# Designing an antibody against a bacterial plasmid stabilization protein

The target is a bacterial plasmid stabilization protein, and the binder is an antibody Fv. The site spans the target's N-terminal segment, neighboring helices and a stretch nearer the C-terminus.

Target sequence: MFQLIFTESYFKKEKTFLKKHNELTDKYKNILKLLELNPNHPSLKLHKLQGKFQDKYAISLTYSYRILLSFAVVENEILLIDIGNHEDVY

Starting antibody: VH: QVQLQQSGPELVRPGVSVKISCKGSGHPFSISQMHWVRQSHVKSLEWIGVIKLYSDTINYNQRFKGKATMTVDKSSSTAYLELARLTSEDSAIYYCSRRFGFDLRLNSYWGQGTTLTVSS VL: DIMLTQSPLSLPVSLGDQASISCRSSQGHLNSNGKNRLEWYLQKPGQSPKLLIYKVSKRASGVPDRFSGSGSGTDFILKISRVEAEDLGVYYCFQDLGITATFGGGTKLEIK

Folding the sequences together gives this model.
């Protein structure tokens, strides 16, 4: 089981995103629940990023929206970095 | 500074219900896990359950299902523990604990405790 | 339903002594990929518990370096290299498994 780590930056982005997309609130909460239990769950579509986001990962919230994250693998922690439109996150 | 302020002591008769409050201040409430723990002379510290505010996940210790109901009012940053059908075995100190991962650290803060006495 | 067994139940010491407190988990394999989230709390007389150690060995903010945690699998140890008067109280180990959590029975550290 993983522990989610929030930053002040992510918290502000999360708040803005959910205010704009309040219909996604329940799905988002379920995604966080899955991420804590099993970040490799198929519905998350976890994948490693390349280029300037080397050593970072993304999961799918919807077709259009992503959550950017990184792992502290040794300590089973997930740092939440960014949330938003596929084009804005990458 | 993070603080947790719990409601005052309760002296009640068996068979009634009681609702204990825990008001938080400091860091954004929405990133927290709110835990409830009781402490008695017989069983020392017992974990009652948790509400994870960032996902609305609620988990109870099996031994407290049907006994305890945890709720939260996010607008007032207040967590509640309701205990039903009280017996003398429910006499204990009840703590709330606010836990959250922030800036790569685990933060854990506890309320002052609420003493519950159930006597006939 | 994980049980945490602490020993000793009471640990009398002189100031300046080293102290060691043991916590054993009833479930044999809790750590795959470093999943073990064992914590230590100190409850001083008349106070609420306070976090000392998390993730087996990491000190919480403001905790002196004389406190150290170690262990793996089912066996965990809290060490205090030089006991001070402010260290007296009851020590609890705690394990959060996600959907459930449990405390150890406690170890009272006291001056003999």
């Amino acid at each position: 089981m993983f522990q989610l780590i929030f930053t002040e930056s992510y918290f502000k982005k999360e708040k803005t995103f959910l205010k704009k997309h309040n219909e996604l609130t329940d799905k988002y909460k379920n995604i966080l629940k899955l991420l804590e239990l099993n970040p490799n769950h198929p519905s998350l579509k976890l994948h490693k990023l390349q280029g300037k986001f080397q050593d970072k990962y993304a999961i799918s919230l919807t077709y259009s929206y992503r959550i950017l994250l990184s792992f502290a693998v040794v300590e089973n922690e997930i740092l939440l970095i960014d949330i938003g439109n596929h084009e804005d996150v990458y | 500074q993070v603080q947790l302020q719990q409601s005052g002591p309760e002296l009640v008769r068996p068979g009634v219900s009681v609702k204990i409050s825990c008001k938080g201040s400091g860091h954004p409430f929405s990133i927290s896990q709110m835990h409830w723990v009781r402490q008695s002379h017989v069983k020392s510290l017992e974990w009652i359950g948790v509400i994870k505010l960032y996902s609305d996940t609620i988990n109870y210790n099996q031994r407290f299902k049907g006994k305890a109901t945890m709720t939260v009012d996010k607008s007032s940053s207040t967590a509640y523990l309701e205990l039903a059908r009280l017996t003398s075995e429910d006499s204990a100190i009840y703590y709330c604990s606010r836990r959250f991962g922030f800036d790569l650290r685990l933060n854990s803060y506890w309320g002052q405790g609420t003493t519950l006495t159930v006597s006939s | 339903d994980i049980m945490l067994t602490q020993s000793p139940l009471s640990l009398p010491v002189s100031l300046g002594d080293q102290a060691s407190i043991s916590c054993r988990s009833s479930q044999g394999h809790l750590n795959s990929n470093g999943k073990n989230r064992l914590e230590w709390y100190l409850q001083k007389p008349g106070q609420s518990p306070k976090l000392l150690i998390y993730k087996v060995s990491k000190r919480a903010s403001g905790v002196p370096d004389r406190f150290s945690g170690s262990g793996s699998g089912t066996d965990f140890i809290l060490k205090i290299s030089r006991v001070e008067a402010e260290d007296l109280g009851v020590y609890y180990c705690f394990q959060d498994l996600g959907i459930t959590a449990t405390f150890g029975g406690g170890t009272k550290l006291e001056i003999k």

Every structure and binding effect here is a model prediction, not an experimental finding. Numbering is sequential along each chain. Antibody residues are marked heavy or light, and all others belong to the target. Each step mutates the current lead, the best design so far.

## CDR-L1 and the first two heavy loops

In step 1, what follows from changing light serine 32 to histidine and light glycine 98 to aspartate? The serine grazes target Asn76, and the glycine grazes Met1.

Computed binding stays about level, and the starting design remains the lead. Light His32 has no stable contact, while light Asp98 still only grazes Met1. Packing appears elsewhere, on target Lys33, Val73 and Leu79, without evident benefit.

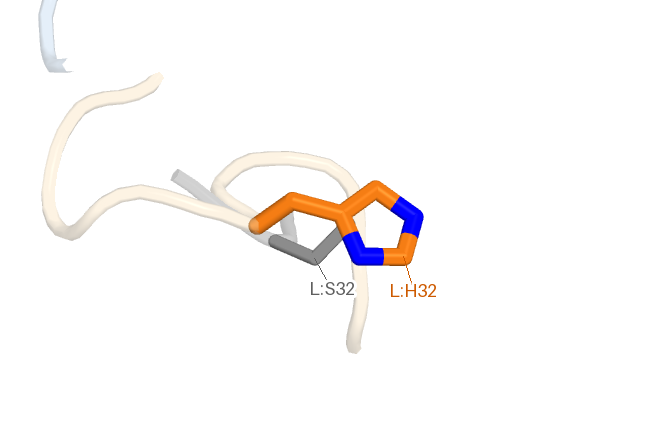
Light serine 32 to histidine has no target residue near enough to draw; close-ups show old side chains in gray, new ones in orange and target residues in blue. The close-ups each come from a single predicted structure, whose polar contacts are dashed; the text counts only contacts that most of the models share.

How does step 2 fare, with heavy isoleucine 31 to proline and light arginine 37 to tyrosine? The isoleucine rests against target Phe6 and Phe11, while the arginine brushes Met1 and Gln3.

It ranks about the same and is not kept. Heavy Pro31 covers both phenylalanines, so it may be an adequate nonpolar substitute. Light Tyr37 lies against Glu75 and Asn76 and hydrogen-bonds to their backbone.

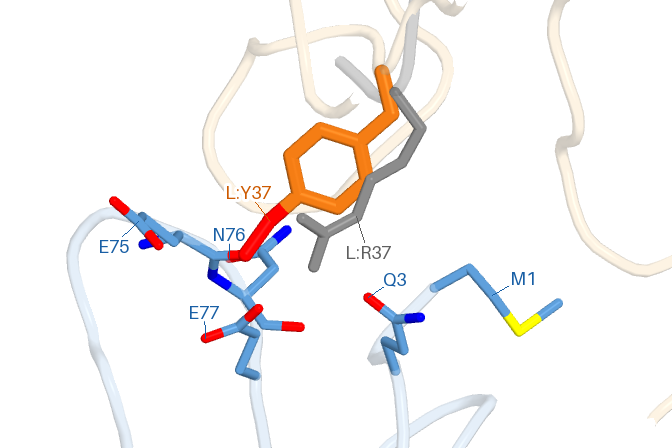
Light arginine 37 to tyrosine is shown with target Met1, Gln3, Glu75, Asn76 and Glu77.

What happens when step 3 changes heavy tyrosine 54 to asparagine and light arginine 37 to serine? The tyrosine nestles among target Leu4, Phe6, Leu32 and Glu36, hydrogen-bonding to the glutamate. The arginine brushes Met1 and Gln3.

The pair is predicted to impair binding and is dropped. The antibody cannot be placed reliably. Asparagine is plausibly too small and polar for this largely hydrophobic patch, although the light mutation may contribute.

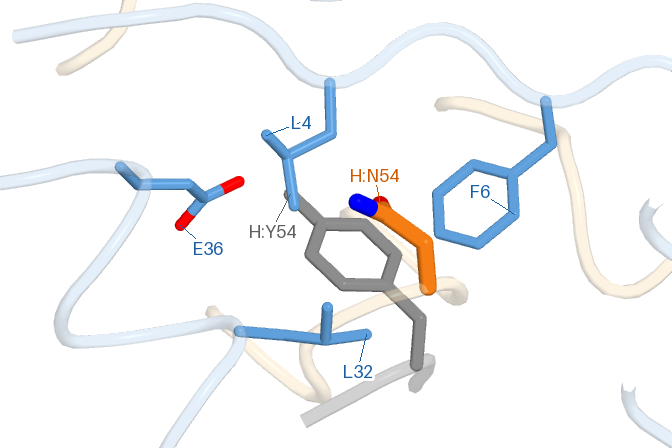
Heavy tyrosine 54 to asparagine is shown with target Leu4, Phe6, Leu32 and Glu36.

## Around target Phe6 and Phe11

Step 4 combines heavy phenylalanine 102 to glycine, heavy leucine 106 to isoleucine and light lysine 55 to arginine. The phenylalanine covers target Phe6, Thr7 and Glu8, the leucine skims Gln3, and the lysine forms salt bridges with Glu75 and Glu77. How does it rank?

It ranks lower and is set aside, with no dependable pose. Removing the aromatic side chain is the most drastic change and a likely cause, but the other two cannot be excluded.

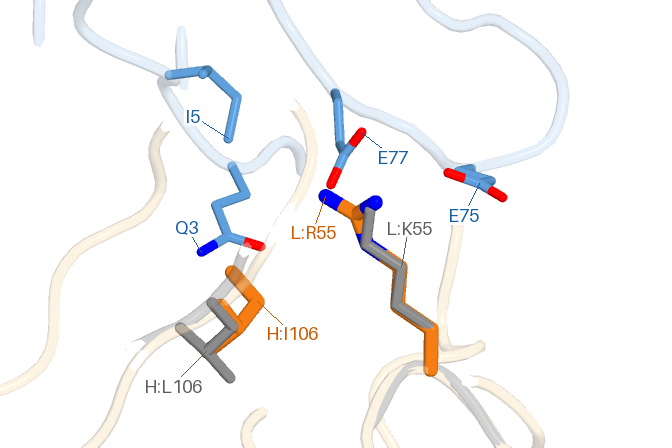
Light lysine 55 to arginine and heavy leucine 106 to isoleucine are overlaid on the earlier pose, with target Gln3, Ile5, Glu75 and Glu77.

What about step 5, heavy proline 28 to glycine with heavy phenylalanine 102 to leucine? The proline sits against target Phe11, and the phenylalanine against Phe6, Thr7 and Glu8.

Computed binding goes up, making this the current lead. Heavy Leu102 keeps the same partners, suggesting that an aliphatic side chain suffices. Heavy Gly28 hardly reaches Phe11, but heavy His27 now packs there and hydrogen-bonds to Glu8, while heavy Ser55 meets Lys33. Glycine may let CDR-H1 settle differently, though neither mutation is tested alone.

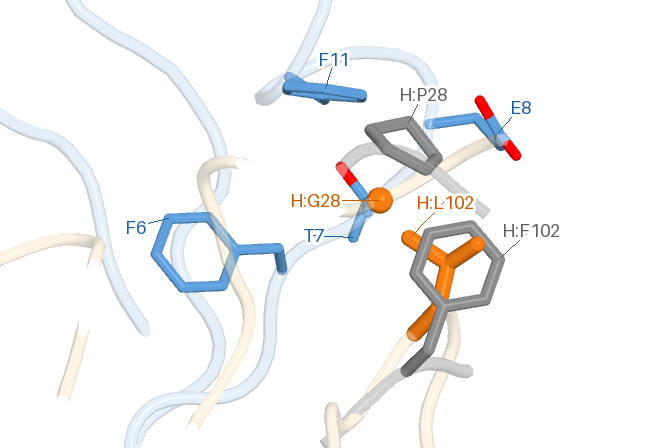
Heavy phenylalanine 102 to leucine and heavy proline 28 to glycine are shown with target Phe6, Thr7, Glu8 and Phe11.

Step 6 changes heavy serine 30 to tyrosine and light arginine 37 to histidine. The serine skims target Phe11. In this lead, the arginine lies against Gln3 and hydrogen-bonds to the backbone of Met1 and Asn76. What results?

The variant underperforms in silico and is discarded. Heavy Tyr30 still only skims Phe11, and light His37 merely brushes Met1 and Gln3. Heavy Leu102 loses its packing with Phe6, as does light Ile99 with Met1. Histidine may be too short to reproduce arginine's hydrogen bonds.

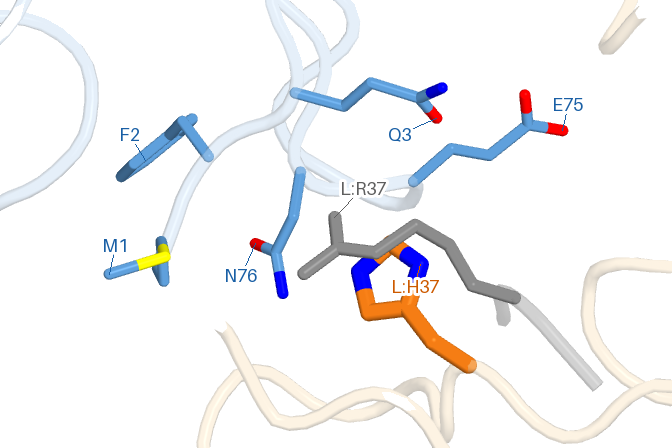
Light arginine 37 to histidine is shown with target Met1, Phe2, Gln3, Glu75 and Asn76.

## CDR-H3 and the neighboring light loops

What comes of step 7, with heavy leucine 104 to glycine, heavy arginine 105 to lysine and light asparagine 31 to histidine? The leucine grazes target Ile5, and the others make no lasting contact.

It ranks far higher and becomes the current lead. None of the new residues holds a target contact, but heavy Asp103 gains packing against Glu8. Glycine might ease the fit of CDR-H3, yet the contacts explain little of so large a gain.

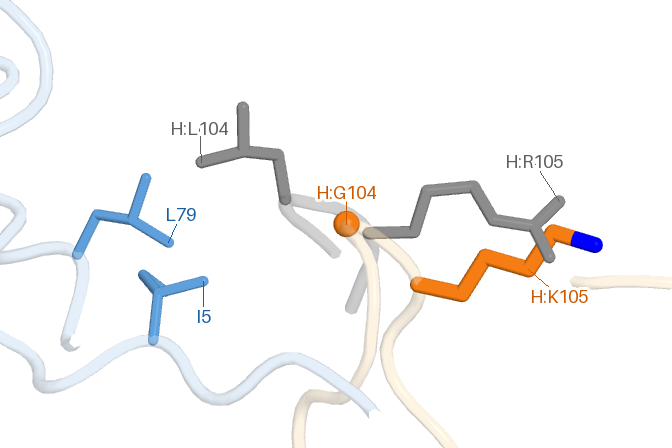
Heavy leucine 104 to glycine and heavy arginine 105 to lysine are shown with target Ile5 and Leu79.

Step 8 changes heavy aspartate 103 to tryptophan and light isoleucine 99 to leucine. The aspartate hydrogen-bonds backbone to backbone with target Phe6, rests on Thr7 and Glu8, and bonds to the backbone of Glu8 despite their like charges. The isoleucine contacts Met1. How does the prediction respond?

Computed binding goes down sharply, and the lead stands. No reliable pose emerges. Tryptophan may crowd a close backbone pairing that suits a small polar residue, though the leucine could also matter.

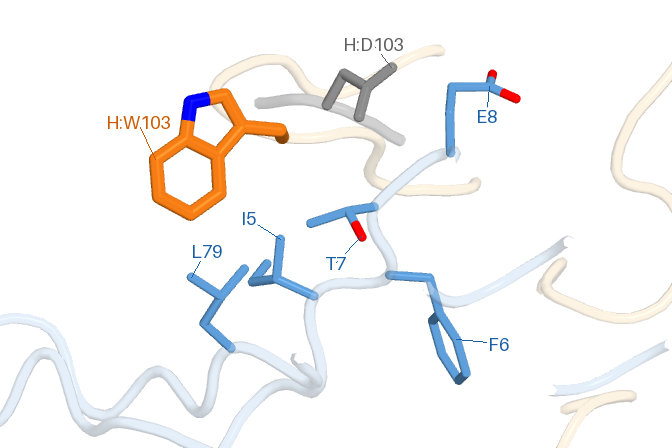
Heavy aspartate 103 to tryptophan is shown with target Ile5, Phe6, Thr7, Glu8 and Leu79.

How does step 9 do, with heavy serine 30 to tryptophan, heavy glycine 101 to tryptophan and light asparagine 36 to valine? The old residues lightly touch target Phe11, Phe6 and Glu75, respectively.

The set is expected to hurt badly and is not adopted. Heavy Trp30 grazes Lys29, heavy Trp101 covers Gln3 and Ile5, light Val36 meets Glu75, and heavy Gln33 hydrogen-bonds to target Gln3. These contacts do not explain the loss, but the bulky rings may strain the loops.

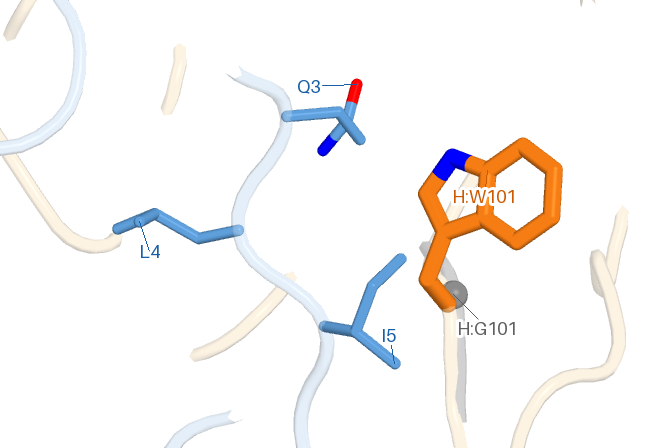
Heavy glycine 101 to tryptophan is shown with target Gln3, Leu4 and Ile5.

## CDR-L3 and the loops around it

Step 10 changes light histidine 31 to valine, light serine 32 to glutamine and light glycine 98 to tyrosine. The histidine has no stable contact, the serine now hydrogen-bonds to target Asn76, and the glycine grazes Met1. What is the effect?

The design ranks far lower and is dropped. Light Val31 and light Gln32 only brush Asn76, and light Tyr98 skims Met1. Backbone hydrogen bonds join heavy Gly101 to Phe6 and light Leu97 to Met1, and light Lys55 gains packing with Glu77. However, heavy Asp103 stops resting on Thr7 and Glu8, which, with the lost serine bond, may outweigh those gains.

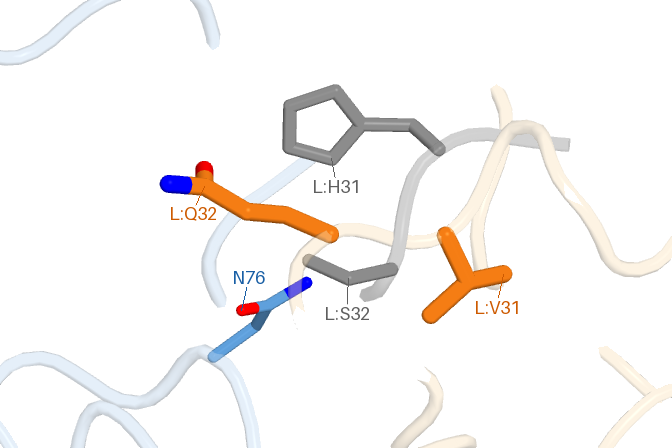
Light serine 32 to glutamine and light histidine 31 to valine are shown with target Asn76, the old antibody overlaid on the new pose.

What do heavy glycine 28 to proline and light glycine 98 to proline do in step 11? The glycines just reach target Phe11 and Met1, respectively.

They are predicted to impair binding greatly, so both glycines stay. Each proline sits more snugly against its partner, and light Arg37 gains packing with Gln3, but heavy Asp103 loses its packing with Glu8. Stiffer loops may compromise the fit of CDR-H3.

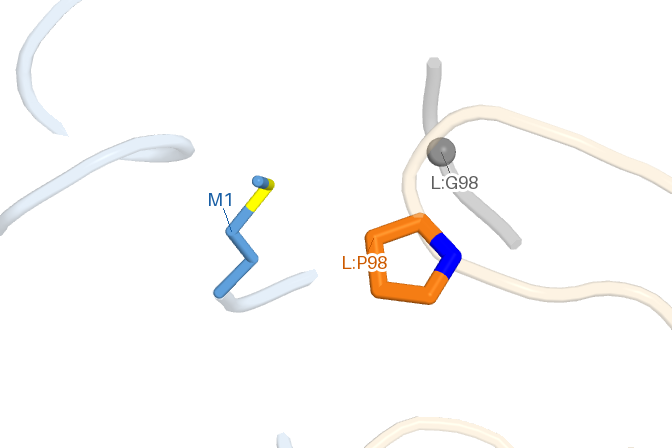
Light glycine 98 to proline is shown with target Met1.

Where does step 12 land, with heavy leucine 102 to glutamate and light glycine 98 to serine? The leucine covers target Phe6, Thr7 and Glu8, while the glycine grazes Met1.

It underperforms severely in silico and is rejected. Its placement is uncertain, but glutamate would put a negative charge beside nonpolar Phe6 and acidic Glu8, a probable mismatch. The serine's share is unknown.

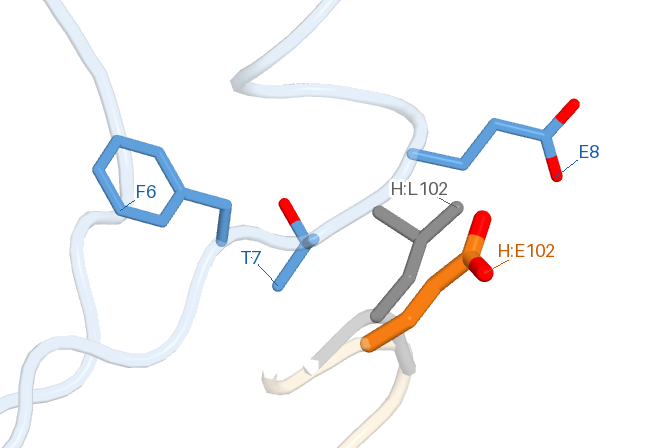
Heavy leucine 102 to glutamate is shown with target Phe6, Thr7 and Glu8.

## CDR-H1, CDR-L1 and the flanks of CDR-H3

Step 13 pairs heavy glycine 28 to leucine with heavy isoleucine 31 to proline. The glycine skims target Phe11, and the isoleucine contacts Phe6 and Phe11. How does it compare?

Computed binding goes down steeply, with no trustworthy pose, and the lead is unchanged. The same proline is tolerated in step 2, which casts suspicion on losing the flexible glycine, although the background differs.

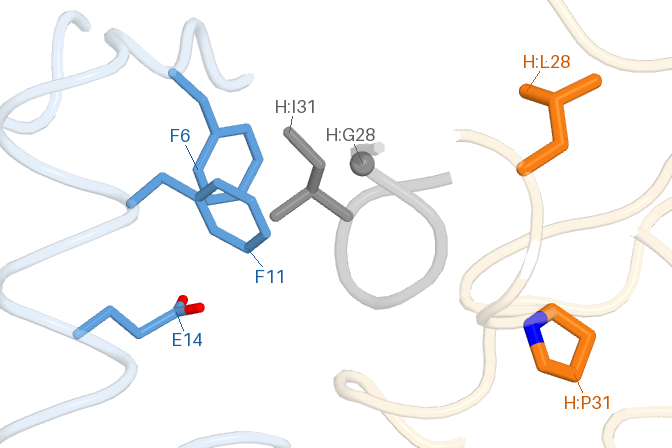
Heavy isoleucine 31 to proline and heavy glycine 28 to leucine are overlaid on the earlier pose, with target Phe6, Phe11 and Glu14.

What follows in step 14 from heavy glycine 101 to glutamate and light arginine 37 to tyrosine? The glycine brushes target Phe6, and the arginine hydrogen-bonds to the backbone of Met1.

The pair ranks much lower and is left behind. Both new residues hydrogen-bond to Gln3, and light Tyr37 also rests on it and bonds to Glu77. Since step 2 tolerates this tyrosine, heavy position 101 may need to stay small, consistent with step 9.

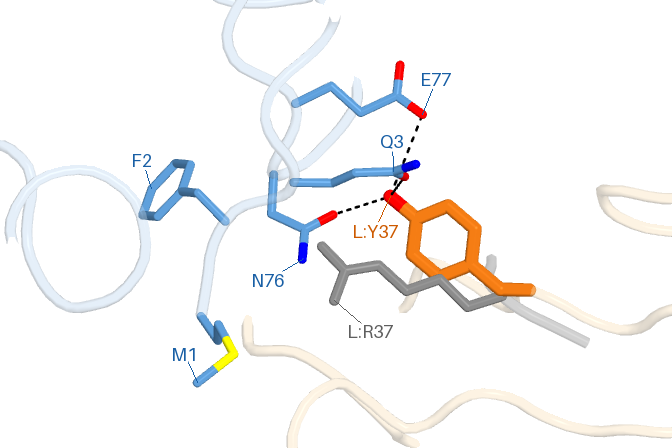
Light arginine 37 to tyrosine is shown with target Met1, Phe2, Gln3, Asn76 and Glu77.

Step 15 changes heavy asparagine 107 to lysine and light glycine 34 to proline. Neither old residue consistently touches the target. What happens?

The mutations are predicted to improve binding, and both are kept. Light Pro34 settles against Asn76, heavy Lys107 makes no stable contact, and heavy His27 loses packing with Glu8 but retains its hydrogen bond. Proline may steady CDR-L1, though an indirect contribution from lysine is possible.

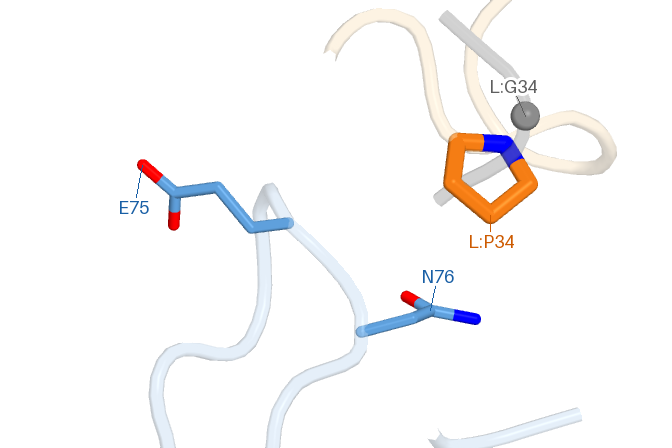
Light glycine 34 to proline is shown with target Glu75 and Asn76, the old antibody overlaid on the new pose.

## The whole interface

The best design carries the mutations of steps 5, 7 and 15. It ranks far above the start, and its interface is predicted with confidence.

Final antibody: VH: QVQLQQSGPELVRPGVSVKISCKGSGHGFSISQMHWVRQSHVKSLEWIGVIKLYSDTINYNQRFKGKATMTVDKSSSTAYLELARLTSEDSAIYYCSRRFGLDGKLKSYWGQGTTLTVSS VL: DIMLTQSPLSLPVSLGDQASISCRSSQGHLHSNPKNRLEWYLQKPGQSPKLLIYKVSKRASGVPDRFSGSGSGTDFILKISRVEAEDLGVYYCFQDLGITATFGGGTKLEIK

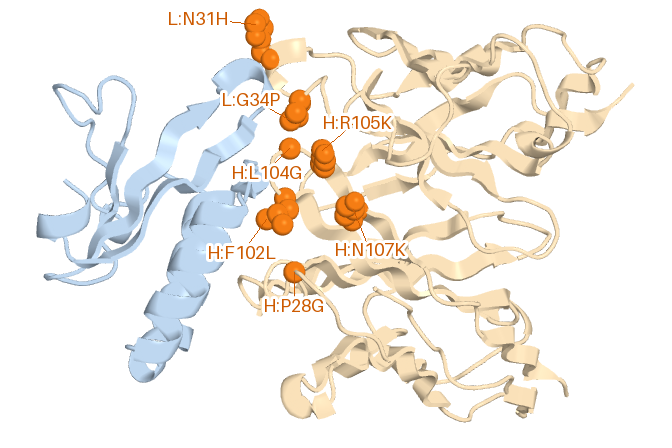
The final complex shows the target in pale blue and the antibody in pale orange, with side chains that differ from the start as orange spheres.

The predictions favor a hydrophobic center around target Phe6: aromatic heavy Tyr54, with nonpolar heavy Ile31 and heavy Leu102. Beside it, small polar heavy Asp103 bonds to the target's backbone, and heavy His27 engages Glu8 and Phe11. Complementary charges surround this center, pairing heavy Lys52 with Glu36, heavy Asp56 with Lys29 and light Lys55 with Glu77. Light Arg37 supplies a long hydrogen-bond donor, while light Pro34 and light Ile99 cover Asn76 and Met1.

Loop shape appears to matter too: the favored design has glycine at heavy positions 28, 101 and 104 and at light position 98. The predictions argue against bulk at heavy 101 or 103, glycine or an acid at heavy 102, a small polar residue at heavy 54, and peripheral contacts gained at the expense of heavy Asp103. Because every step combines mutations, each of these preferences remains an inference.